Scientist: What stands out at this site is a phenylalanine in one of the target's strands, where several greasy binder side chains converge. The target is a bacterial VOC family protein, and the binder is a 79-residue minibinder.

Target sequence: MFDNRKRYLKRGDTMLKSTVPYLFFNGQCKDALAFYSKVLNGEIKDTMTYGEANESVADDPNRIIHAQLEVDGNLFMLSDIPKDDDTMLQDRNVYICFRI

Starting binder, our first baseline: EYKNLMFNIRSEKDLELAFDMIDAVKNDDEDKIKKVLAKSKASNSDIKYVIEKYRKAKKKGGKIIFYNPPSLMFIYIFN

Structure prediction before any mutation:
């Protein structure tokens, strides 16, 4: 049986610095940040809206284009999709961020 | 200083595409970025959008959010 750990290590030693869960919301990212920060005693480390990023693709410039939450040294990333379309998130609301 | 690349990994093929994209970004290989996006079934307009943002980040050093669900990769570059 092929060992998946060995396979990933052999993919050219891509020098992944870390992996981070990335959660997508449909306009609820700000509320989710507040909730997770409260219940997990987390620190919101970074927040940027689509408007602040000068990204006009969003229906609402106040939607969160990127945010970070740190809980006991563990990093999470969160975002709103730019447009109000729940079909974009169906079973695809969790991504993996590879940091290189 | 990190480059952040986000992927929805649901198969071995997705993982292979993710590492191809990582390699393309590490080597600043724009043609390979386009090829990986095409293999991920990105539309021509999405490829154009992603390449425009990639070029902007290289030039000005800023955050880039590439968004293309449901089956496509994101690139989010911090400088």

Colleague: That phenylalanine is the target's Phe98. The binder's first strand pairs with the target strand holding it, and the binder's first helix covers it. Everything here, shapes and binding alike, comes from a structure prediction model; no assay has tested any of it, so whether any design really binds is unknown.

Scientist: Start with a binder loop. Pro70 to Gln comes together with Ser71 to Gln. What happens?

Colleague: The design is expected to bind about as well as the baseline, which stays. Pro70 rests against the target's Arg92, while Gln70 only grazes it. Ser71 has no steady target contact, and Gln71 just brushes the target's Tyr95. Presumably so little contact is at stake here that the swap hardly matters.

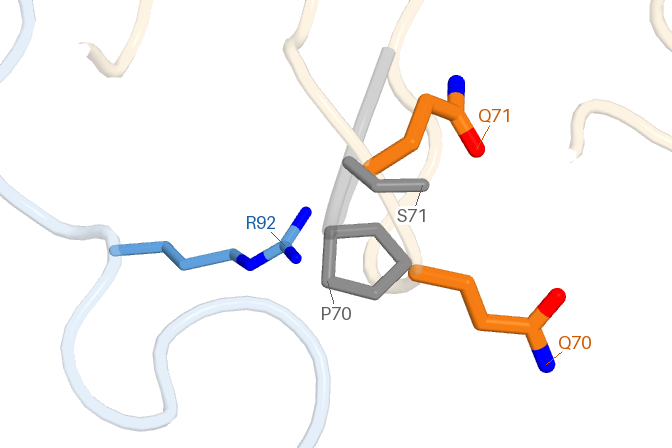
Close-up of Pro70 to Gln and Ser71 to Gln, with the old side chains gray, the new ones orange and the target's Arg92 blue. In every panel, a dashed line is a polar contact in that particular model; the description keeps to bonds found in a majority of the models.

Scientist: On the binder's first helix, take Glu12 to Ile with Phe19 to Arg.

Colleague: This pair is expected to be a weaker binder than the baseline, which we keep. Phe19 lies against the target's Arg11, Thr14, Leu16 and Phe98; Glu12 has no steady contact. The model gives no reliable placement for the variant, so the new contacts are unknown. One likely factor is that Arg19 brings positive charge near the target's Arg11, but the pair doesn't separate the two effects.

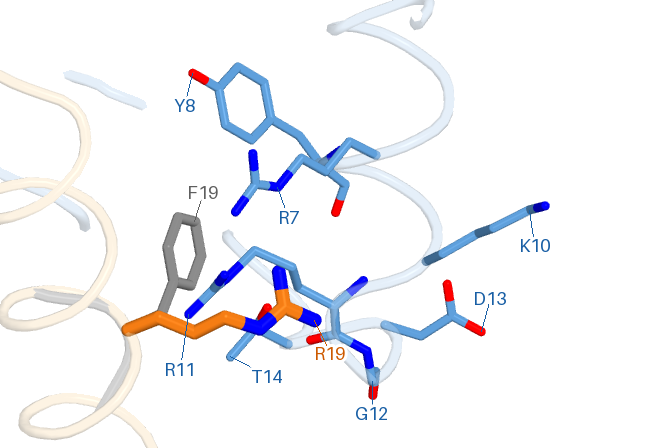
Close-up of Phe19 to Arg laid onto the baseline's pose, with target residues including Arg7, Tyr8, Arg11 and Thr14.

Scientist: Now the first strand, with Leu5 to Trp alone.

Colleague: It is predicted to destabilize the complex, so the baseline stands. Leu5 pairs backbone to backbone with the target's Phe98, and its side chain sits on the target's Ile100. Trp5 has no trustworthy pose. Its bulk may be too much for this spot.

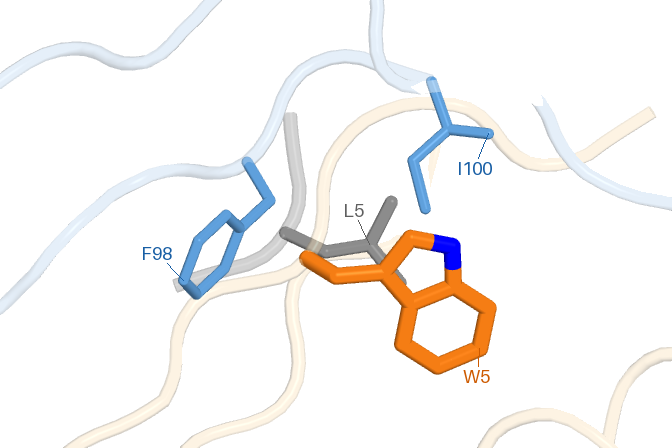
Close-up of Leu5 to Trp, with the target's Phe98 and Ile100.

Scientist: And Leu15 to Trp, on the first helix?

Colleague: This design is predicted to boost binding, and it becomes the baseline. Leu15 touches only the target's Phe98. Trp15 keeps that contact, lies against the target's Arg7 and hydrogen-bonds to Arg7's backbone. The pose shifts too: Phe19 and Glu16 now reach Arg7, while Arg10 loses its salt bridge with the target's Asp91. A larger aromatic side chain that can also hydrogen-bond probably suits this mixed surface.

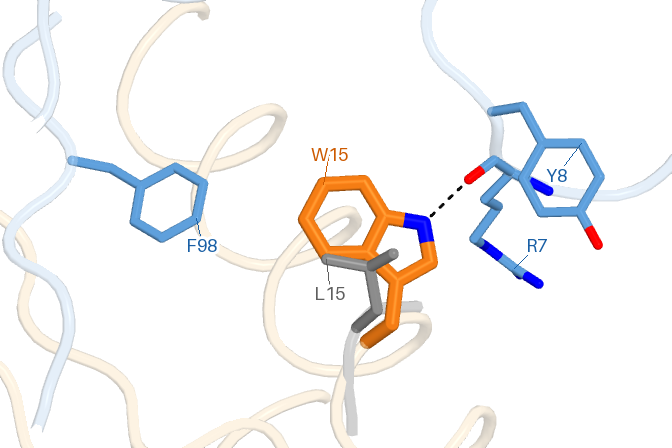
Close-up of Leu15 to Trp, with the target's Arg7, Tyr8 and Phe98.

Scientist: Next, Phe7 to Val in the first strand, with Lys26 to Arg in the first helix.

Colleague: Binding is predicted to diminish sharply, and the baseline is unchanged. Phe7 pairs through its backbone with the target's Ile96 and lays its ring on Phe98. Lys26 hydrogen-bonds to the backbone of the target's Thr14 and Met15 and rests on Ile100. Neither replacement is placed reliably. Valine offers less surface to Phe98 and no ring, which may matter, though Lys26 changed as well.

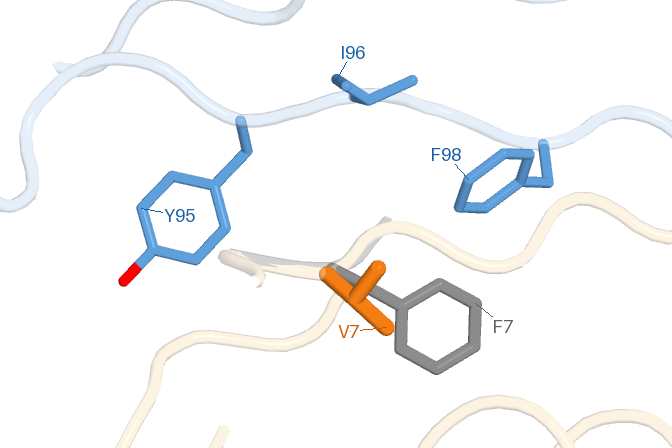
Close-up of Phe7 to Val, with the target's Tyr95, Ile96 and Phe98.

Scientist: What about Tyr2 to Ile at the start of that strand, plus Asp20 to Asn on the helix?

Colleague: The pair is expected to be a weaker binder, so it isn't carried forward. Tyr2 lies along the target's Lys17 and Arg99; Ile2 merely skims Ile100. Asp20 has a salt bridge with the target's Arg7, whereas Asn20 only grazes the target's Phe2. Trp15 also loses Phe98, and Glu16 loses Arg7. Asparagine carries no charge, which likely explains the missing salt bridge, but the pair can't say which substitution costs more.

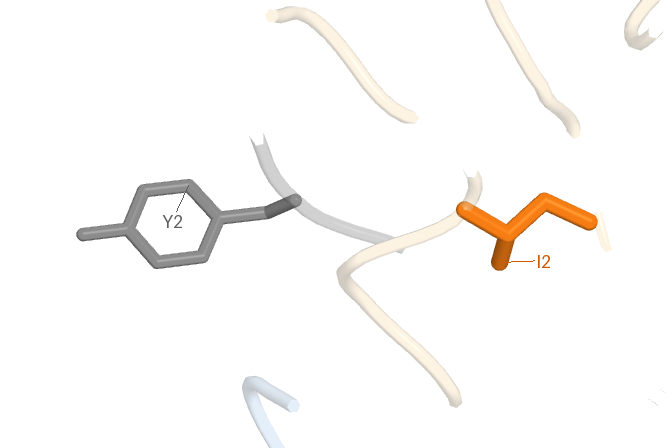
Close-up of Tyr2 to Ile, the old binder laid onto the new pose, with no target residue close enough to be drawn.

Scientist: Back to position 5: Leu5 to Asn, joined by Lys53 to Tyr on the third helix.

Colleague: The complex is predicted to be heavily destabilized, and the baseline remains. Leu5 still pairs with Phe98's backbone, and Lys53 forms a salt bridge with the target's Glu55. The variant has no dependable pose. Tyrosine can't replace lysine's positive charge opposite Glu55, a plausible part of the loss, with Asn5's share unknown.

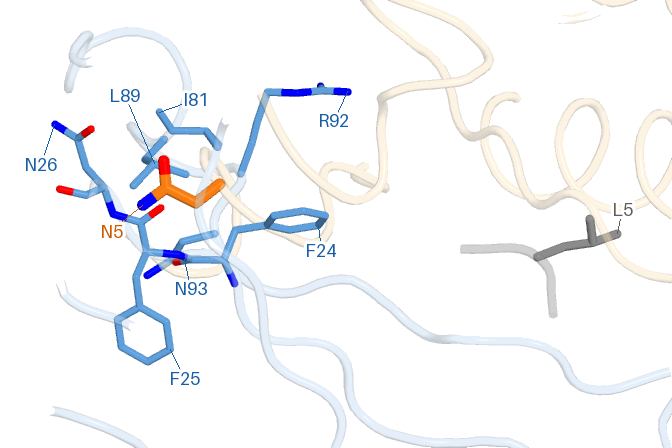
Close-up of Leu5 to Asn laid onto the baseline's pose, with target residues including Phe24, Leu89 and Arg92.

Scientist: Ile75 to Lys, in the binder's third strand?

Colleague: It is expected to be a much weaker binder, so the baseline holds. The contacts don't explain this: Ile75 has no steady target contact, and Lys75 has no reliable pose. Perhaps a charge here disturbs the binder's own packing.

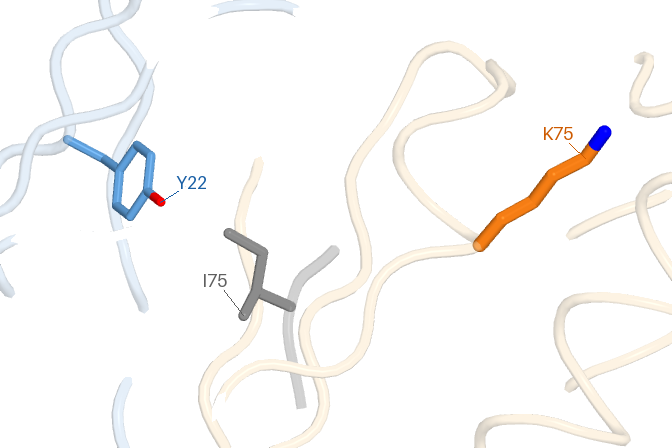
Close-up of Ile75 to Lys laid onto the baseline's pose, with the target's Tyr22.

Scientist: Then Asn4 to Asp in the first strand, with Phe19 to Tyr on the helix.

Colleague: Together they are predicted to stabilize the complex, giving us a new baseline. Asn4 hydrogen-bonds to the target's Arg99 and touches Cys97. Asp4 keeps Cys97 and forms a salt bridge with Arg99, a natural match of opposite charges. Tyr19 keeps the target's Arg7 and Met15 and adds Leu9. The gain belongs to the pair, since neither is tested alone.

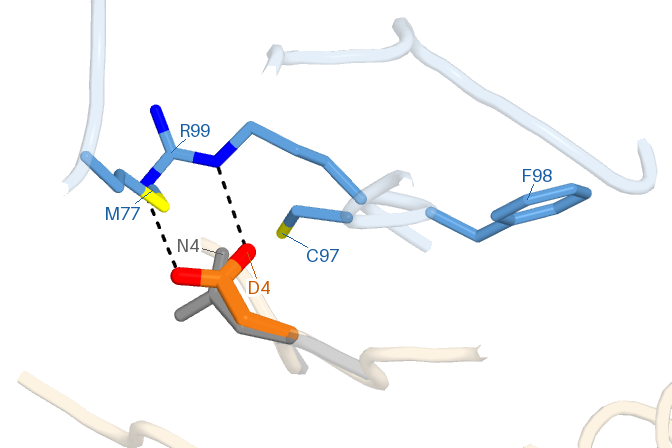
Close-up of Asn4 to Asp, with the target's Met77, Cys97, Phe98 and Arg99.

Scientist: Position 75 again, this time Ile75 to Val.

Colleague: No real change is predicted in binding, and the baseline stays. Neither side chain has a steady target contact. Both are greasy and similar in size, which may be why the swap is tolerated.

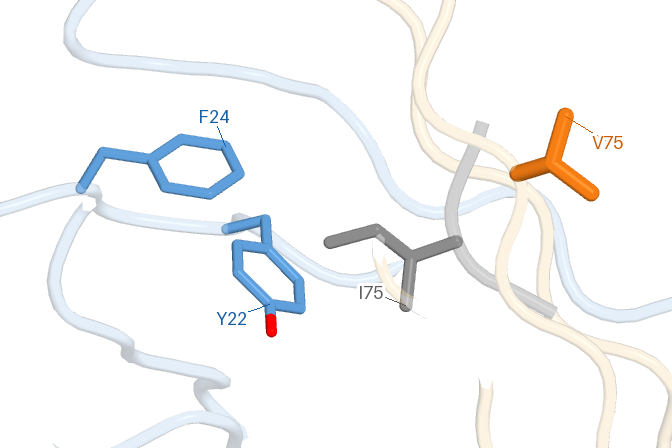
Close-up of Ile75 to Val, with the target's Tyr22 and Phe24.

Scientist: Consider Asp4 to Ala along with Ile75 to Trp.

Colleague: That design is predicted to diminish binding, so we don't adopt it. Ala4 only skims the target's Cys97, Phe98 and Arg99, and having no charge, it can't keep the salt bridge with Arg99. Trp75 makes no steady target contact. Met6 gains the target's Phe24, but Tyr2 loses Lys17, Trp15 loses Phe98 and Lys26 loses Met15. How much Trp75 contributes is unclear.

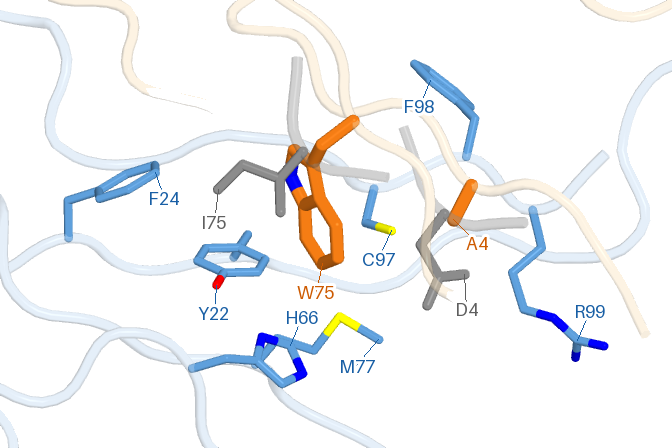
Close-up of Asp4 to Ala and Ile75 to Trp, with target residues including Phe24, Cys97, Phe98 and Arg99.

Scientist: Phe7 to Val returns, now with Tyr49 to Leu on the third helix.

Colleague: It is expected to be a far weaker binder, and the baseline is kept. Phe7 has the same backbone pairing with Ile96 and the same contact with Phe98. Tyr49 hydrogen-bonds to the target's Glu55, which leucine's greasy side chain cannot do. The variant's pose is unreliable. Val7 has now appeared in two poor pairs, which is suggestive but not isolated.

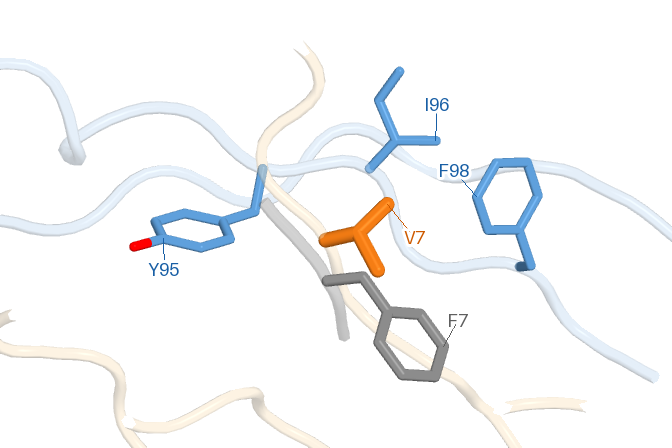
Close-up of Phe7 to Val, with the target's Tyr95, Ile96 and Phe98.

Scientist: Just after the strand, Ile9 to Lys on its own?

Colleague: A large loss of binding is predicted, so the baseline stands. Ile9 rests on the target's Phe98, and Lys9 has no reliable placement. A charged side chain is probably a poor partner for that greasy ring.

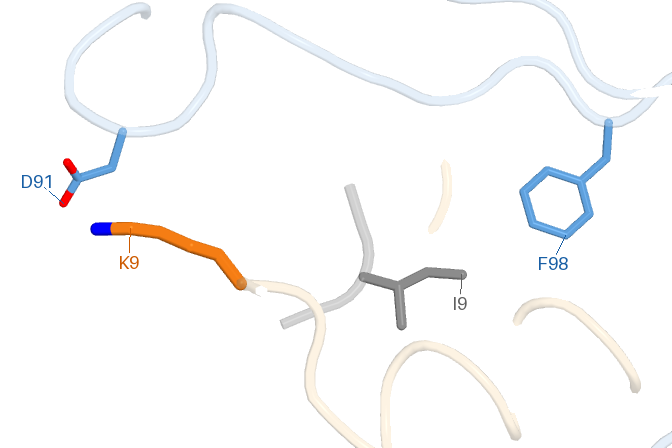
Close-up of Ile9 to Lys laid onto the baseline's pose, with the target's Asp91 and Phe98.

Scientist: Now Met6 to Thr in the strand, with Arg10 to Tyr in the loop after it.

Colleague: The pair is expected to be a stronger binder and becomes the baseline. Thr6 keeps Met6's contacts with the target's Tyr22, Tyr95 and Cys97. Arg10 hydrogen-bonds to the backbone of Asp91; Tyr10 instead lies on the target's Arg92 and hydrogen-bonds to Val94's backbone. Asn8 and Asp14 gain bonds to Arg92, and Lys26 gains one to Met15's backbone. Removing a positive charge near Arg92 may help, though credit stays with the pair.

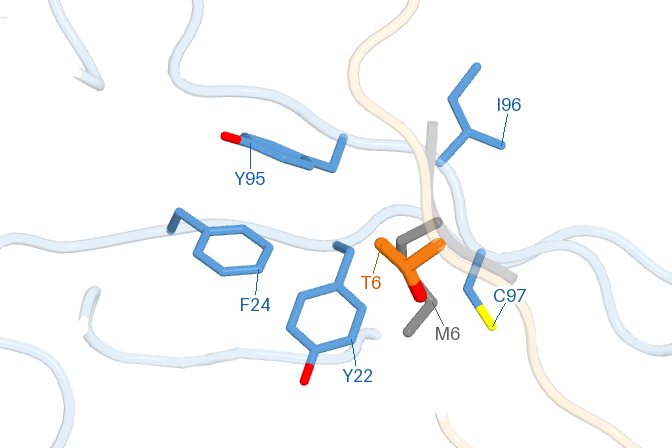
Close-up of Met6 to Thr, with the target's Tyr22, Phe24, Tyr95, Ile96 and Cys97.

Scientist: Glu12 to Asp on the helix, plus Pro70 to Asp in the loop?

Colleague: The complex is predicted to be destabilized, and the baseline doesn't move. Glu12 hydrogen-bonds to the target's Tyr8; Asp12, a shorter acid, has no steady contact, perhaps because it can't reach. Position 70 has none before or after. Lys26 also loses Ile100.

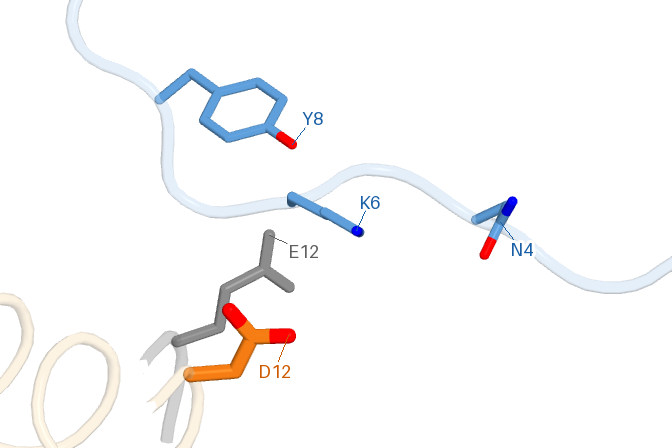
Close-up of Glu12 to Asp, with the target's Asn4, Lys6 and Tyr8.

Scientist: And Lys3 to Arg in the strand, with Ile9 to Val?

Colleague: Binding is predicted to drop severely, so the baseline is retained. Lys3 pairs with the backbone of the target's Ile100 and lies against its side chain, while Ile9 covers Phe98. The new pose is unreliable. Both substitutions keep the general character of the side chain, so the contacts don't account for so large a loss.

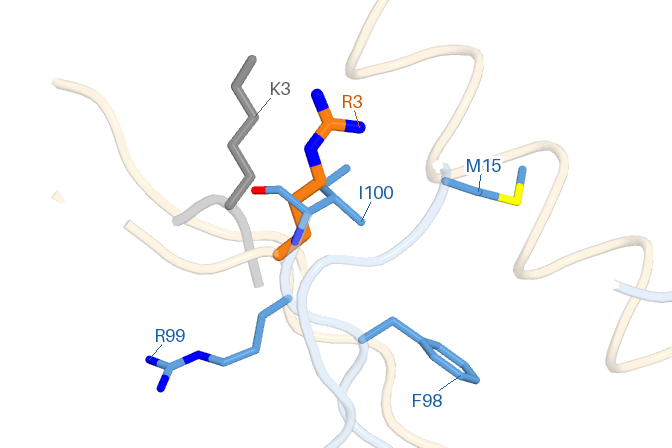
Close-up of Lys3 to Arg laid onto the baseline's pose, with the target's Met15, Phe98, Arg99 and Ile100.

Scientist: Which design is best overall, then?

Colleague: The one carrying Asp4, Thr6, Tyr10, Trp15 and Tyr19, which is predicted to bind far better than the starting design.

Best design: EYKDLTFNIYSEKDWELAYDMIDAVKNDDEDKIKKVLAKSKASNSDIKYVIEKYRKAKKKGGKIIFYNPPSLMFIYIFN

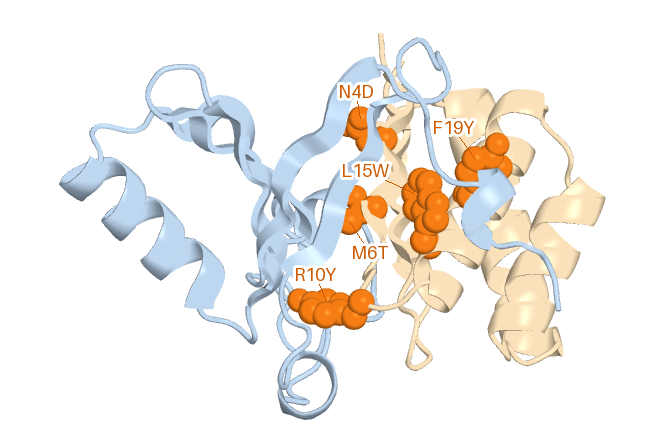
The whole final complex, with the target pale blue, the binder pale orange and the side chains that differ from the start as orange spheres.

Scientist: So what does this target want from a binder?

Colleague: The predictions favor a first strand that pairs with target residues 96 to 100. Leucine is the best choice tried at 5: tryptophan alone does worse, and asparagine fails in a pair. They also favor phenylalanine at 7 and isoleucine at 9 over Phe98. Lysine at 9 is clearly disfavored, while the evidence against valine at 7 or 9 comes only from pairs.

Around that greasy center, they favor side chains that answer the target's charges: an acid at 4 for Arg99, acids at 16 and 20 for Arg7, an acid at 14 for Arg92, and lysine at 53 for Glu55. Tryptophan at 15 has the clearest support, having been tested alone. Tyrosine at 10 and 19 looks good, but only within pairs, as does glutamate over aspartate at 12.

As for what to avoid, the predictions warn against arginine at 19, again from a pair, and against lysine at 75, which should stay greasy and modest in size even though it never steadily touches the target.